The nanobody studied here covers a patch of helices and an adjoining loop on a Streptomyces REase AHJR-like domain-containing protein, possibly shown as a single domain. This surface mixes acidic side chains with arginines, a histidine, threonines and a few hydrophobic residues. All structures and outcomes come from computer prediction, and real binding may differ.

Target sequence: MAWQNAMMSALRERAERLPPGWKMYTGVVGGEHLPEGFASGIREEFDAVAVGPDGGIIFEVVQQKSANSQAKIARIERIRKRLHRLSGWGVEVIVVPQASRLAQGGEIENRLQAVSELVESGESSGNREFLRAAFVLAFSVLEWTLARHFKDVPEGRPLNVRQMAEKMVSEGILSEDVYREIRELQAVRSEIVHGLSVTATIDGDTVRHIMQVAETVNAELSRVQT

Starting nanobody: QVQLVESGGGLVQAGGSLKVSCAASGRISSGSVLAWFRQAPGKEREFVSGITGSGKTEYADSVKGRFTISRDNTKNTVSLQMDSLKPEDTAVYYCAALQPWRRGRNEPEAYAYWGQGTQVTVSS

Predicted structure:
């Protein structure tokens, strides 16, 4: 009960950041909403699938303590491998922190703590997929932080990360150096999500760097909002 | 805006020791690779030593066993303890930082942030 509520809340929040023309479907079974090249013979259930004009994203929501499960790691690897040839399709892991931790700190602090714990788990296990999931989670915290500045976007079209960062530079909120780093990290995230070859180093140092970028953005936004 | 500031250079006799230090600004994250390069007159800048945010170290063959790199992530500083110094170690020593996802940790061309350098002179 509490887990399903936490999972649905995370999916709802993620859906709010989908581009125009995308739809999210939850509790996907029997290959529903998946492309035929992927769906053939599929028996697995997915927590959600978002489908758009040019592709889609399979979402797998995991509890923080369950993120180290060998079964979940193998599942994510199978999904990524099957998506390799499907242009515009990817898989994104959403890690949900424990509910008791969400009640104890600020929202960004709770999100960053979840990232830190996943990094520690990835480093201790030596499993590259956990570090990739930690990267994507850290980047989603950065996206969430940026998006807080643009809640009242005109025309109702949500901005992507590049557009948000560009506008924040033009407003003097972010430096050019931080903008360029966000662009590089966005490209790496795209490679991971879409199952492409990743040439960048994805280790704990990289994930901790993204966390510090998110903290920098949050601090800059707090200064200008007062 | 100054991102990296070296200190601790000077003149020392062969066989002696010297410690150089570098303070990194808050824009250089604790996850960044911090490295020392050096450049002698008329030569190209060369890698000396590097350390990752997690503490993994690397040394050029010419300095292994004599130099020790260390890092304090609380102060965001990197230091190079140089022992058994030789006249060949005479150079301007530069602190540099590299984003942790980038490759080329031995390549000066890969580094985005550089200090002004500090002179180390080893006399015979």
């Amino acid at each position: 009960m509490a887990w399903q509520n936490a999972m649905m809340s995370a999916l709802r929040e993620r859906a709010e950041r989908l581009p125009p023309g995308w739809k999210m479907y939850t509790g996907v079974v029997g290959g529903e909403h998946l492309p035929e090249g992927f769906a053939s013979g599929i028996r697995e259930e997915f927590d959600a699938v978002a489908v758009g004009p040019d592709g889609g994203i399979i979402f797998e929501v995991v509890q923080q303590k369950s993120a180290n499960s060998q079964a979940k790691i193998a599942r994510i690897e199978r999904i990524r491998k099957r998506l390799h040839r499907l242009s515009g399709w990817g898989v994104e892991v959403i890690v949900v922190p424990q509910a008791s931790r969400l009640a104890q700190g600020g929202e960004i602090e709770n999100r960053l703590q979840a990232v830190s714990e996943l990094v520690e788990s990835g480093e201790s296990s030596g499993n590259r997929e956990f570090l990739r999931a930690a990267f994507v989670l850290a980047f989603s915290v950065l996206e969430w932080t940026l998006a807080r500045h643009f809640k009242d976007v005109p025309e109702g079209r949500p901005l992507n990360v590049r557009q948000m960062a560009e506008k924040m530079v033009s407003e003097g909120i972010l430096s050019e150096d931080v903008y360029r780093e966000i662009r590089e990290l966005q490209a790496v995230r795209s490679e991971i999500v879409h199952g492409l070859s990743v040439t960048a180093t994805i280790d704990g140092d990289t994930v901790r760097h993204i966390m510090q970028v998110a903290e920098t953005v949050n601090a800059e936004l707090s200064r200008v909002q007062t | 805006q100054v991102q990296l500031v070296e200190s601790g250079g000077g003149l020392v006799q062969a066989g002696g020791s010297l410690k150089v230090s570098c303070a990194a600004s808050g824009r250089i994250s604790s996850g960044s690779v911090l490295a020392w390069f050096r450049q002698a007159p008329g030569k190209e800048r060369e890698f000396v030593s590097g350390i990752t945010g997690s503490g993994k170290t690397e040394y050029a063959d010419s300095v292994k066993g004599r130099f020790t790199i260390s890092r304090d992530n609380t102060k965001n500083t990197v230091s190079l303890q140089m022992d058994s110094l030789k006249p060949e170690d005479t150079a301007v020593y530069y602190c540099a930082a590299l984003q942790p996802w980038r490759r080329g940790r031995n390549e000066p061309e890969a580094y985005a942030y550089w200090g002004q350098g500090t002179q180390v002179t080893v006399s015979s």

Residues are numbered sequentially along each chain. Every mutation is in the nanobody, and each mutant is compared with the parent sequence, meaning the best design so far.

What happens when Ser30His in CDR1 is combined with Gly53Phe in CDR2?

Prediction: The pair is predicted to be strongly deleterious. In the parent, Ser30 hydrogen-bonds to target Gln212, and the Gly53 backbone to target Asp205. The mutant has no reliable binding pose. Two rings may crowd these small sites, but neither mutation can be blamed individually.

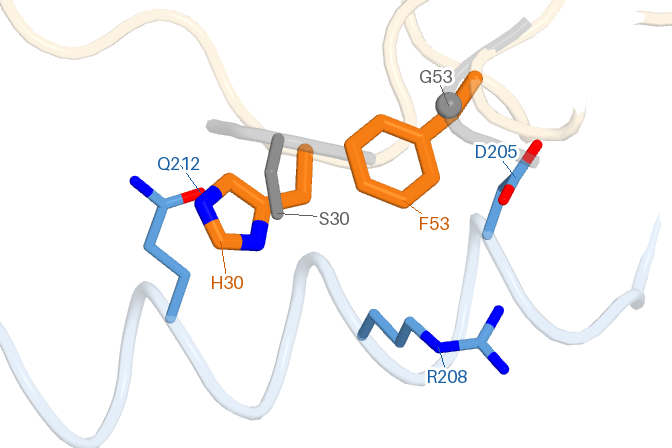
Ser30His and Gly53Phe near target Asp205, Arg208 and Gln212, with old side chains gray, new ones orange and target residues blue. The close-ups each come from a single predicted structure, whose polar contacts are dashed; a bond that most other predictions lack is treated as absent in the text.

How does the nanobody respond to Ser29His in CDR1 with Pro100Arg in CDR3?

Prediction: A strongly deleterious effect is expected. Ser29 hydrogen-bonds to target His209, while Pro100 rests against target Asp205, Thr206 and His209. The model cannot place the mutant with confidence. Losing the compact, rigid proline could matter, as could enlarging Ser29.

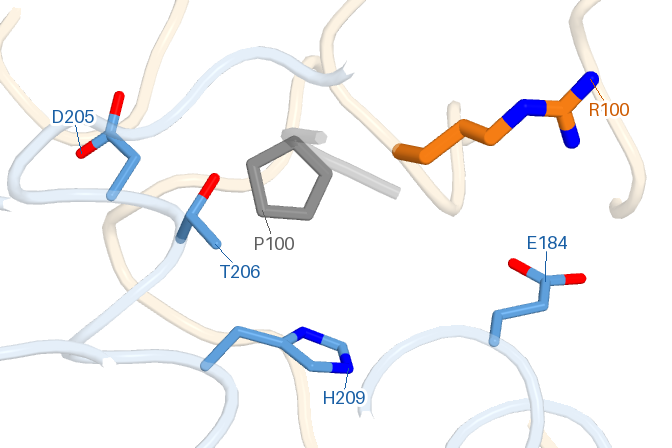
Pro100Arg, overlaid on the parent's pose, beside target Glu184, Asp205, Thr206 and His209.

What does Ser54Pro do in CDR2?

Prediction: It is predicted to be strongly deleterious. The Ser54 backbone hydrogen-bonds to target Asp205, whereas the mutant finds no convincing pose. Proline lacks an amide hydrogen to donate and restricts the backbone, either of which could explain this.

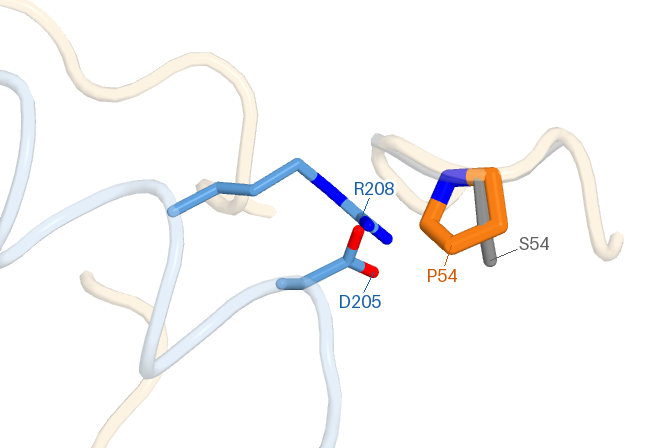
Ser54Pro, overlaid on the parent's pose, near target Asp205 and Arg208.

What is the effect of Thr52Val, also in CDR2?

Prediction: This mutation comes out as strongly deleterious. Thr52 only grazes target Asp205, yet exchanging its hydroxyl for a methyl leaves no dependable pose. The contacts do not explain so large an effect.

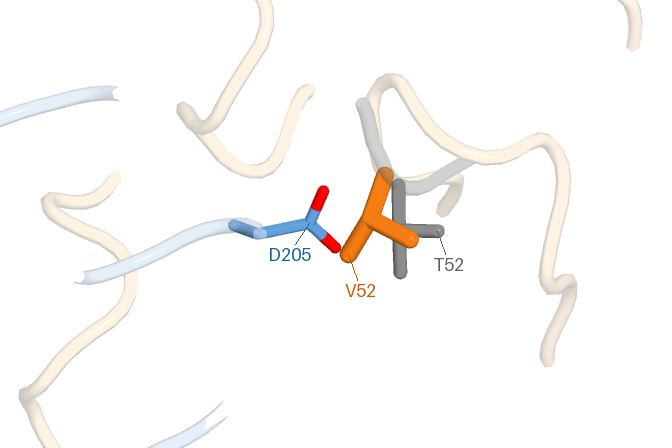
Thr52Val beside target Asp205.

How does Ser32Phe in CDR1 fare?

Prediction: Ser32Phe is predicted to be beneficial. Serine scarcely reaches target His209, but phenylalanine packs against it, while the nanobody's Pro100 gives up its own contact there. An aromatic ring probably offers the histidine a broader surface to lie on. This mutant becomes the parent sequence.

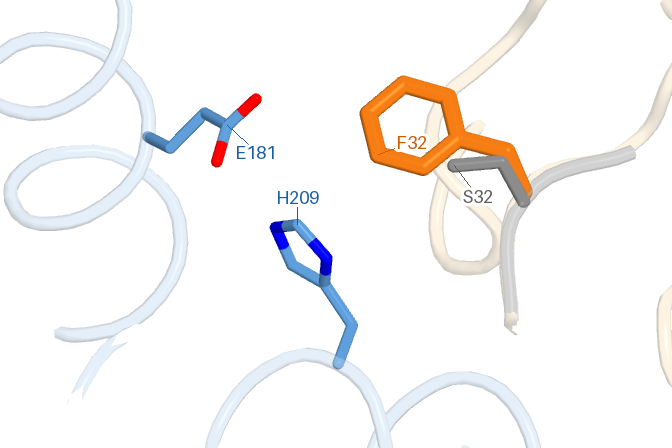
Ser32Phe near target Glu181 and His209.

What follows from Phe32Trp in CDR1 together with Arg103Ile in CDR3?

Prediction: The combination is expected to be strongly deleterious. In the parent, Phe32 lies against target His209, and Arg103 touches target Thr199 and hydrogen-bonds to its backbone. No trustworthy pose remains. Tryptophan may be too large, but this mutant cannot separate the two mutations.

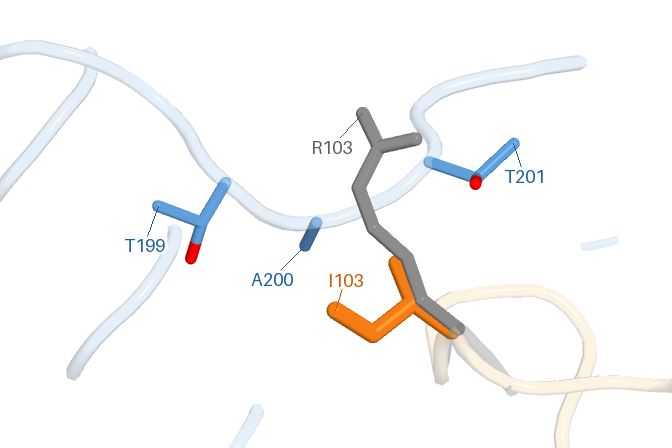
Arg103Ile, overlaid on the parent's pose, beside target Thr199, Ala200 and Thr201.

How does Ser54Arg affect the CDR2 interface?

Prediction: The predicted effect is deleterious. Arginine keeps the backbone hydrogen bond to target Asp205 and adds packing against it, but forms no salt bridge despite the opposite charges. The contacts give no clear cause, though both replacements tried so far suggest that serine suits this position.

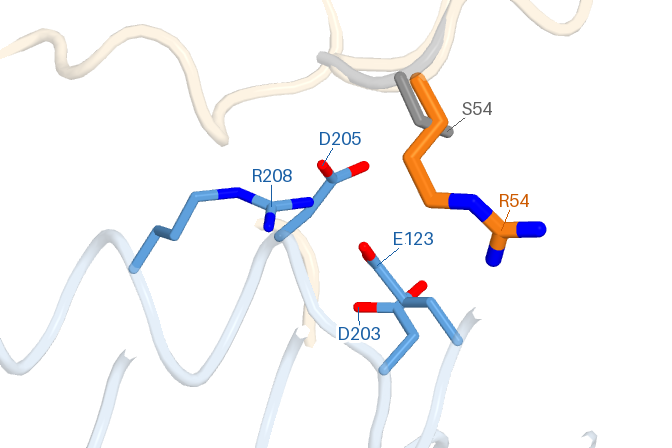
Ser54Arg near target Glu123, Asp203, Asp205 and Arg208.

What happens with Trp101Thr in CDR3?

Prediction: The model finds it strongly deleterious. Trp101 nestles among target Glu181, Leu185, Thr206 and His209, hydrogen-bonds to Glu184, and makes backbone hydrogen bonds to Thr201 and Thr206. With threonine, the pose becomes uncertain. So short a side chain presumably cannot fill the space the indole ring occupies.

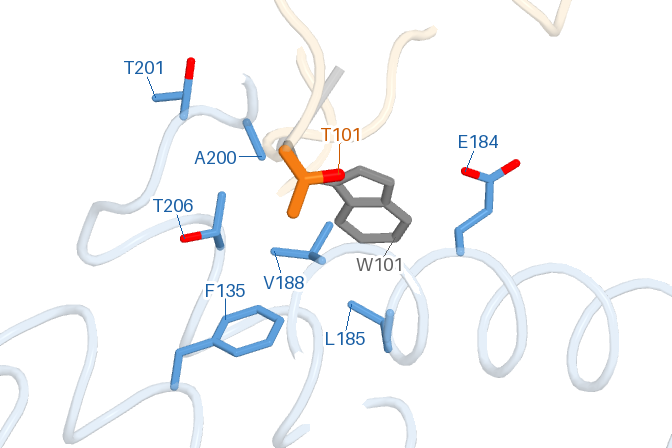
Trp101Thr among target residues including Glu184, Leu185, Thr201 and Thr206.

What is the result of pairing Pro100Asn with Arg102Asn in CDR3?

Prediction: Together they are predicted to be strongly deleterious. Pro100 sits against target Asp205 and Thr206, and Arg102 forms a salt bridge with target Glu184. The mutant has no credible pose. Both mutants lacking Pro100 fare badly, hinting that it shapes the loop, but each carries a second mutation.

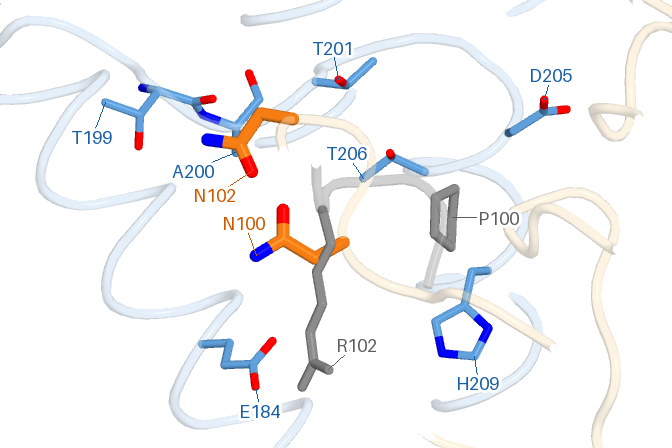
Pro100Asn and Arg102Asn, overlaid on the parent's pose, near target Glu184, Asp205, Thr206 and His209.

What does Gly31Ser do in CDR1?

Prediction: A beneficial effect is predicted. Glycine merely brushes target Asp205, whereas serine packs against target His209 and hydrogen-bonds to it. The nanobody's Ser54 also gains a hydrogen bond to Asp205. In exchange, Arg27 and Ser29 lose hydrogen bonds to target Ser175 and His209 respectively, and Gln99 stops packing against target Glu181. The small hydroxyl side chain seems a good partner for the histidine, and this mutant becomes the parent sequence.

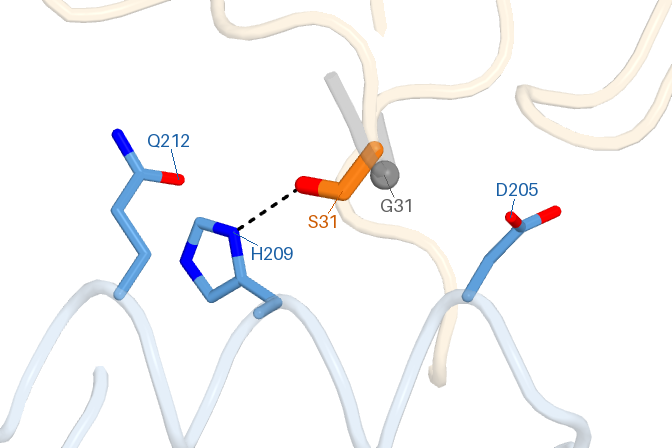
Gly31Ser near target Asp205, His209 and Gln212.

How does the design respond to Arg27Leu in CDR1?

Prediction: Arg27Leu is expected to be deleterious. A salt bridge with target Glu181 gives way to packing against Val178 and Glu181. New contacts appear elsewhere, including a hydrogen bond from Gln99 to target Glu184, but Ser31 and Ser54 each lose the hydrogen bond just gained, and Trp101 no longer packs against Glu181. A positive charge appears to suit this acidic spot better than a hydrocarbon.

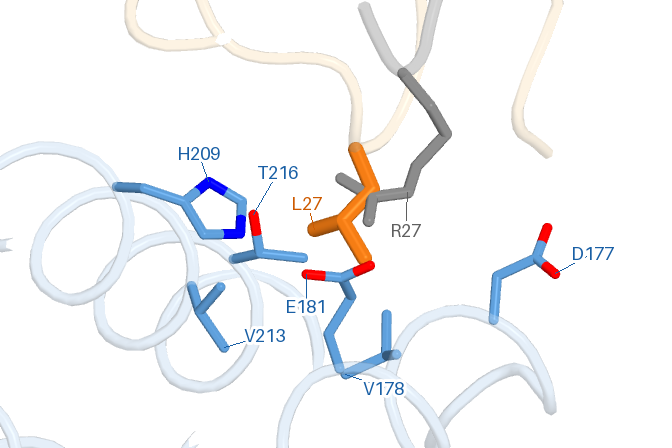
Arg27Leu near target residues including Asp177, Val178 and Glu181.

What is the effect of Arg102Ile in CDR3?

Prediction: It is predicted to be neutral. The salt bridge with target Glu184 disappears, and isoleucine makes only glancing contact there. That ion pair apparently contributes little, so salt bridges should not all be valued equally. The parent sequence is kept.

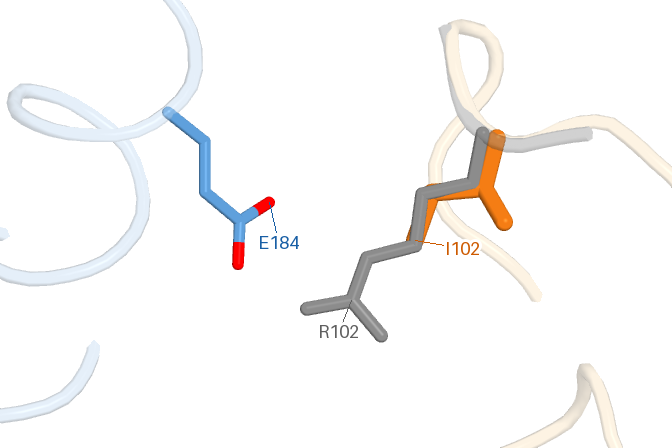
Arg102Ile beside target Glu184.

What comes of Gln99Leu with Ala112Asp, both in CDR3?

Prediction: The pair is predicted to be beneficial. Leu99 packs against target Glu181, replacing glutamine's hydrogen bond. Ala112 has no lasting target contact, but Asp112 forms a salt bridge with target Arg180. Either the packing or the charge pairing could account for the gain. Both mutations enter the parent sequence.

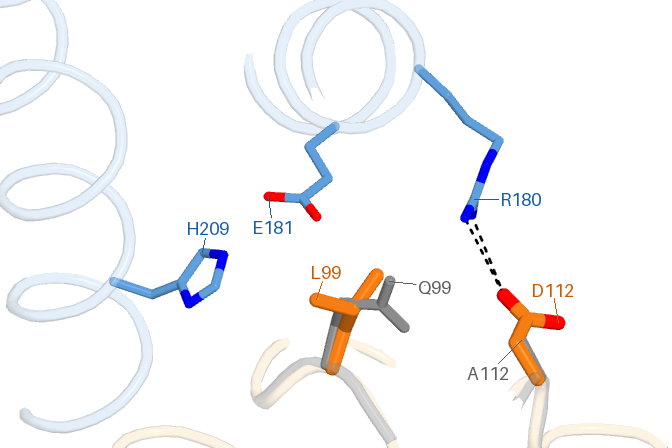
Gln99Leu and Ala112Asp near target Arg180, Glu181 and His209.

How does Gly53Asn in CDR2 fare?

Prediction: The expected outcome is deleterious. Asparagine retains the backbone hydrogen bond to target Asp205 and packs against it, but neighboring Ser54 loses both of its hydrogen bonds to that aspartate. A side chain here probably disturbs the loop's fit, which would also be consistent with the earlier mutant containing Phe53.

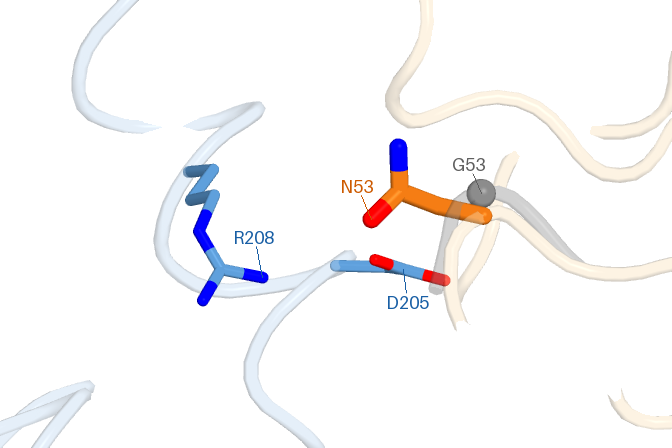
Gly53Asn near target Asp205 and Arg208.

What does Arg103Ile in CDR3 do on its own?

Prediction: Alone, it comes out as neutral. Arginine's packing and hydrogen bond with target Thr199 are traded for isoleucine packing against Ala200, so this loop seems to accept either. That points to Phe32Trp as the likelier problem in the earlier pair, although the parent has since changed. Arg103 stays.

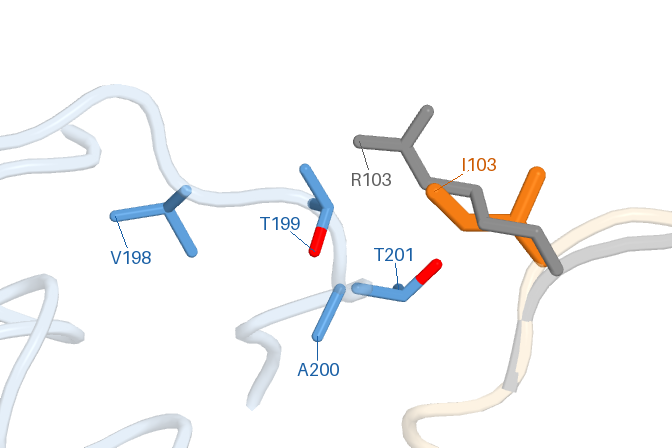
Arg103Ile beside target Val198, Thr199, Ala200 and Thr201.

What happens with Trp101Val in CDR3?

Prediction: This mutant is predicted to be strongly deleterious. Valine preserves the backbone hydrogen bond with target Thr201 and packs against Val188 and Thr206, but loses the contacts with Glu181, Glu184, Leu185 and His209. As with threonine, a small branched side chain seems unable to replace the indole's reach and hydrogen-bond donor.

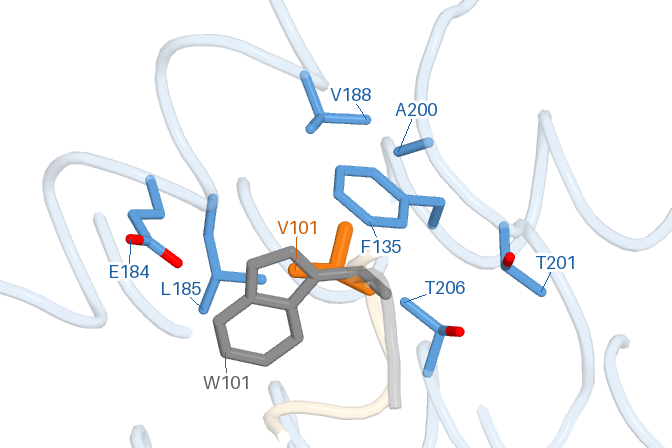
Trp101Val among target residues including Glu184, Leu185, Val188, Thr201 and Thr206.

The best design carries Gly31Ser, Ser32Phe, Gln99Leu and Ala112Asp. It is predicted to be far better than the starting nanobody, with a confidently modelled interface.

Final nanobody: QVQLVESGGGLVQAGGSLKVSCAASGRISSSFVLAWFRQAPGKEREFVSGITGSGKTEYADSVKGRFTISRDNTKNTVSLQMDSLKPEDTAVYYCAALLPWRRGRNEPEAYDYWGQGTQVTVSS

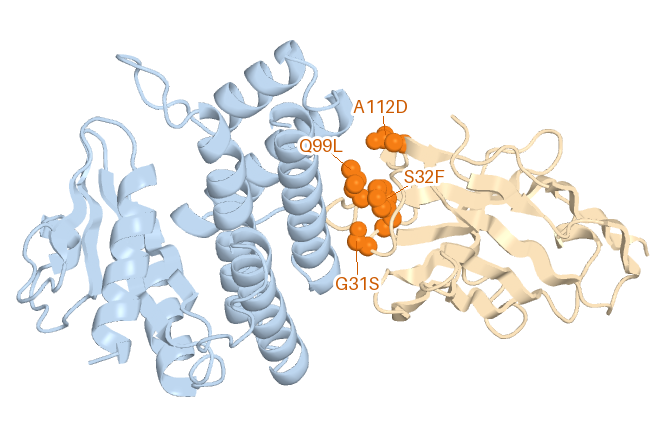
The whole final complex, with the target pale blue, the nanobody pale orange and the mutated side chains as orange spheres.

For this target, the predictions favor a tryptophan at nanobody position 101, spanning target Glu181, Leu185, Thr206 and His209 while hydrogen-bonding to Glu184. Beside it, Pro100 appears worth keeping. Target His209 is well served by a small hydroxyl at 31 and a phenylalanine at 32. Target Asp205 favors hydrogen bonds from a compact CDR2, with Gly53 and Ser54 intact and Thr52 alongside. Target Glu181 favors a positive charge at 27, while leucine at 99 and aspartate at 112, facing target Glu181 and Arg180, help as a pair.

Positions 102 and 103 each tolerate isoleucine. The predictions argue against shrinking Trp101, putting larger side chains or proline at the CDR2 contact, and removing the Thr52 hydroxyl or the Arg27 charge. More tentatively, they disfavor histidine at 29 or 30 and tryptophan at 32, each tried only alongside another mutation.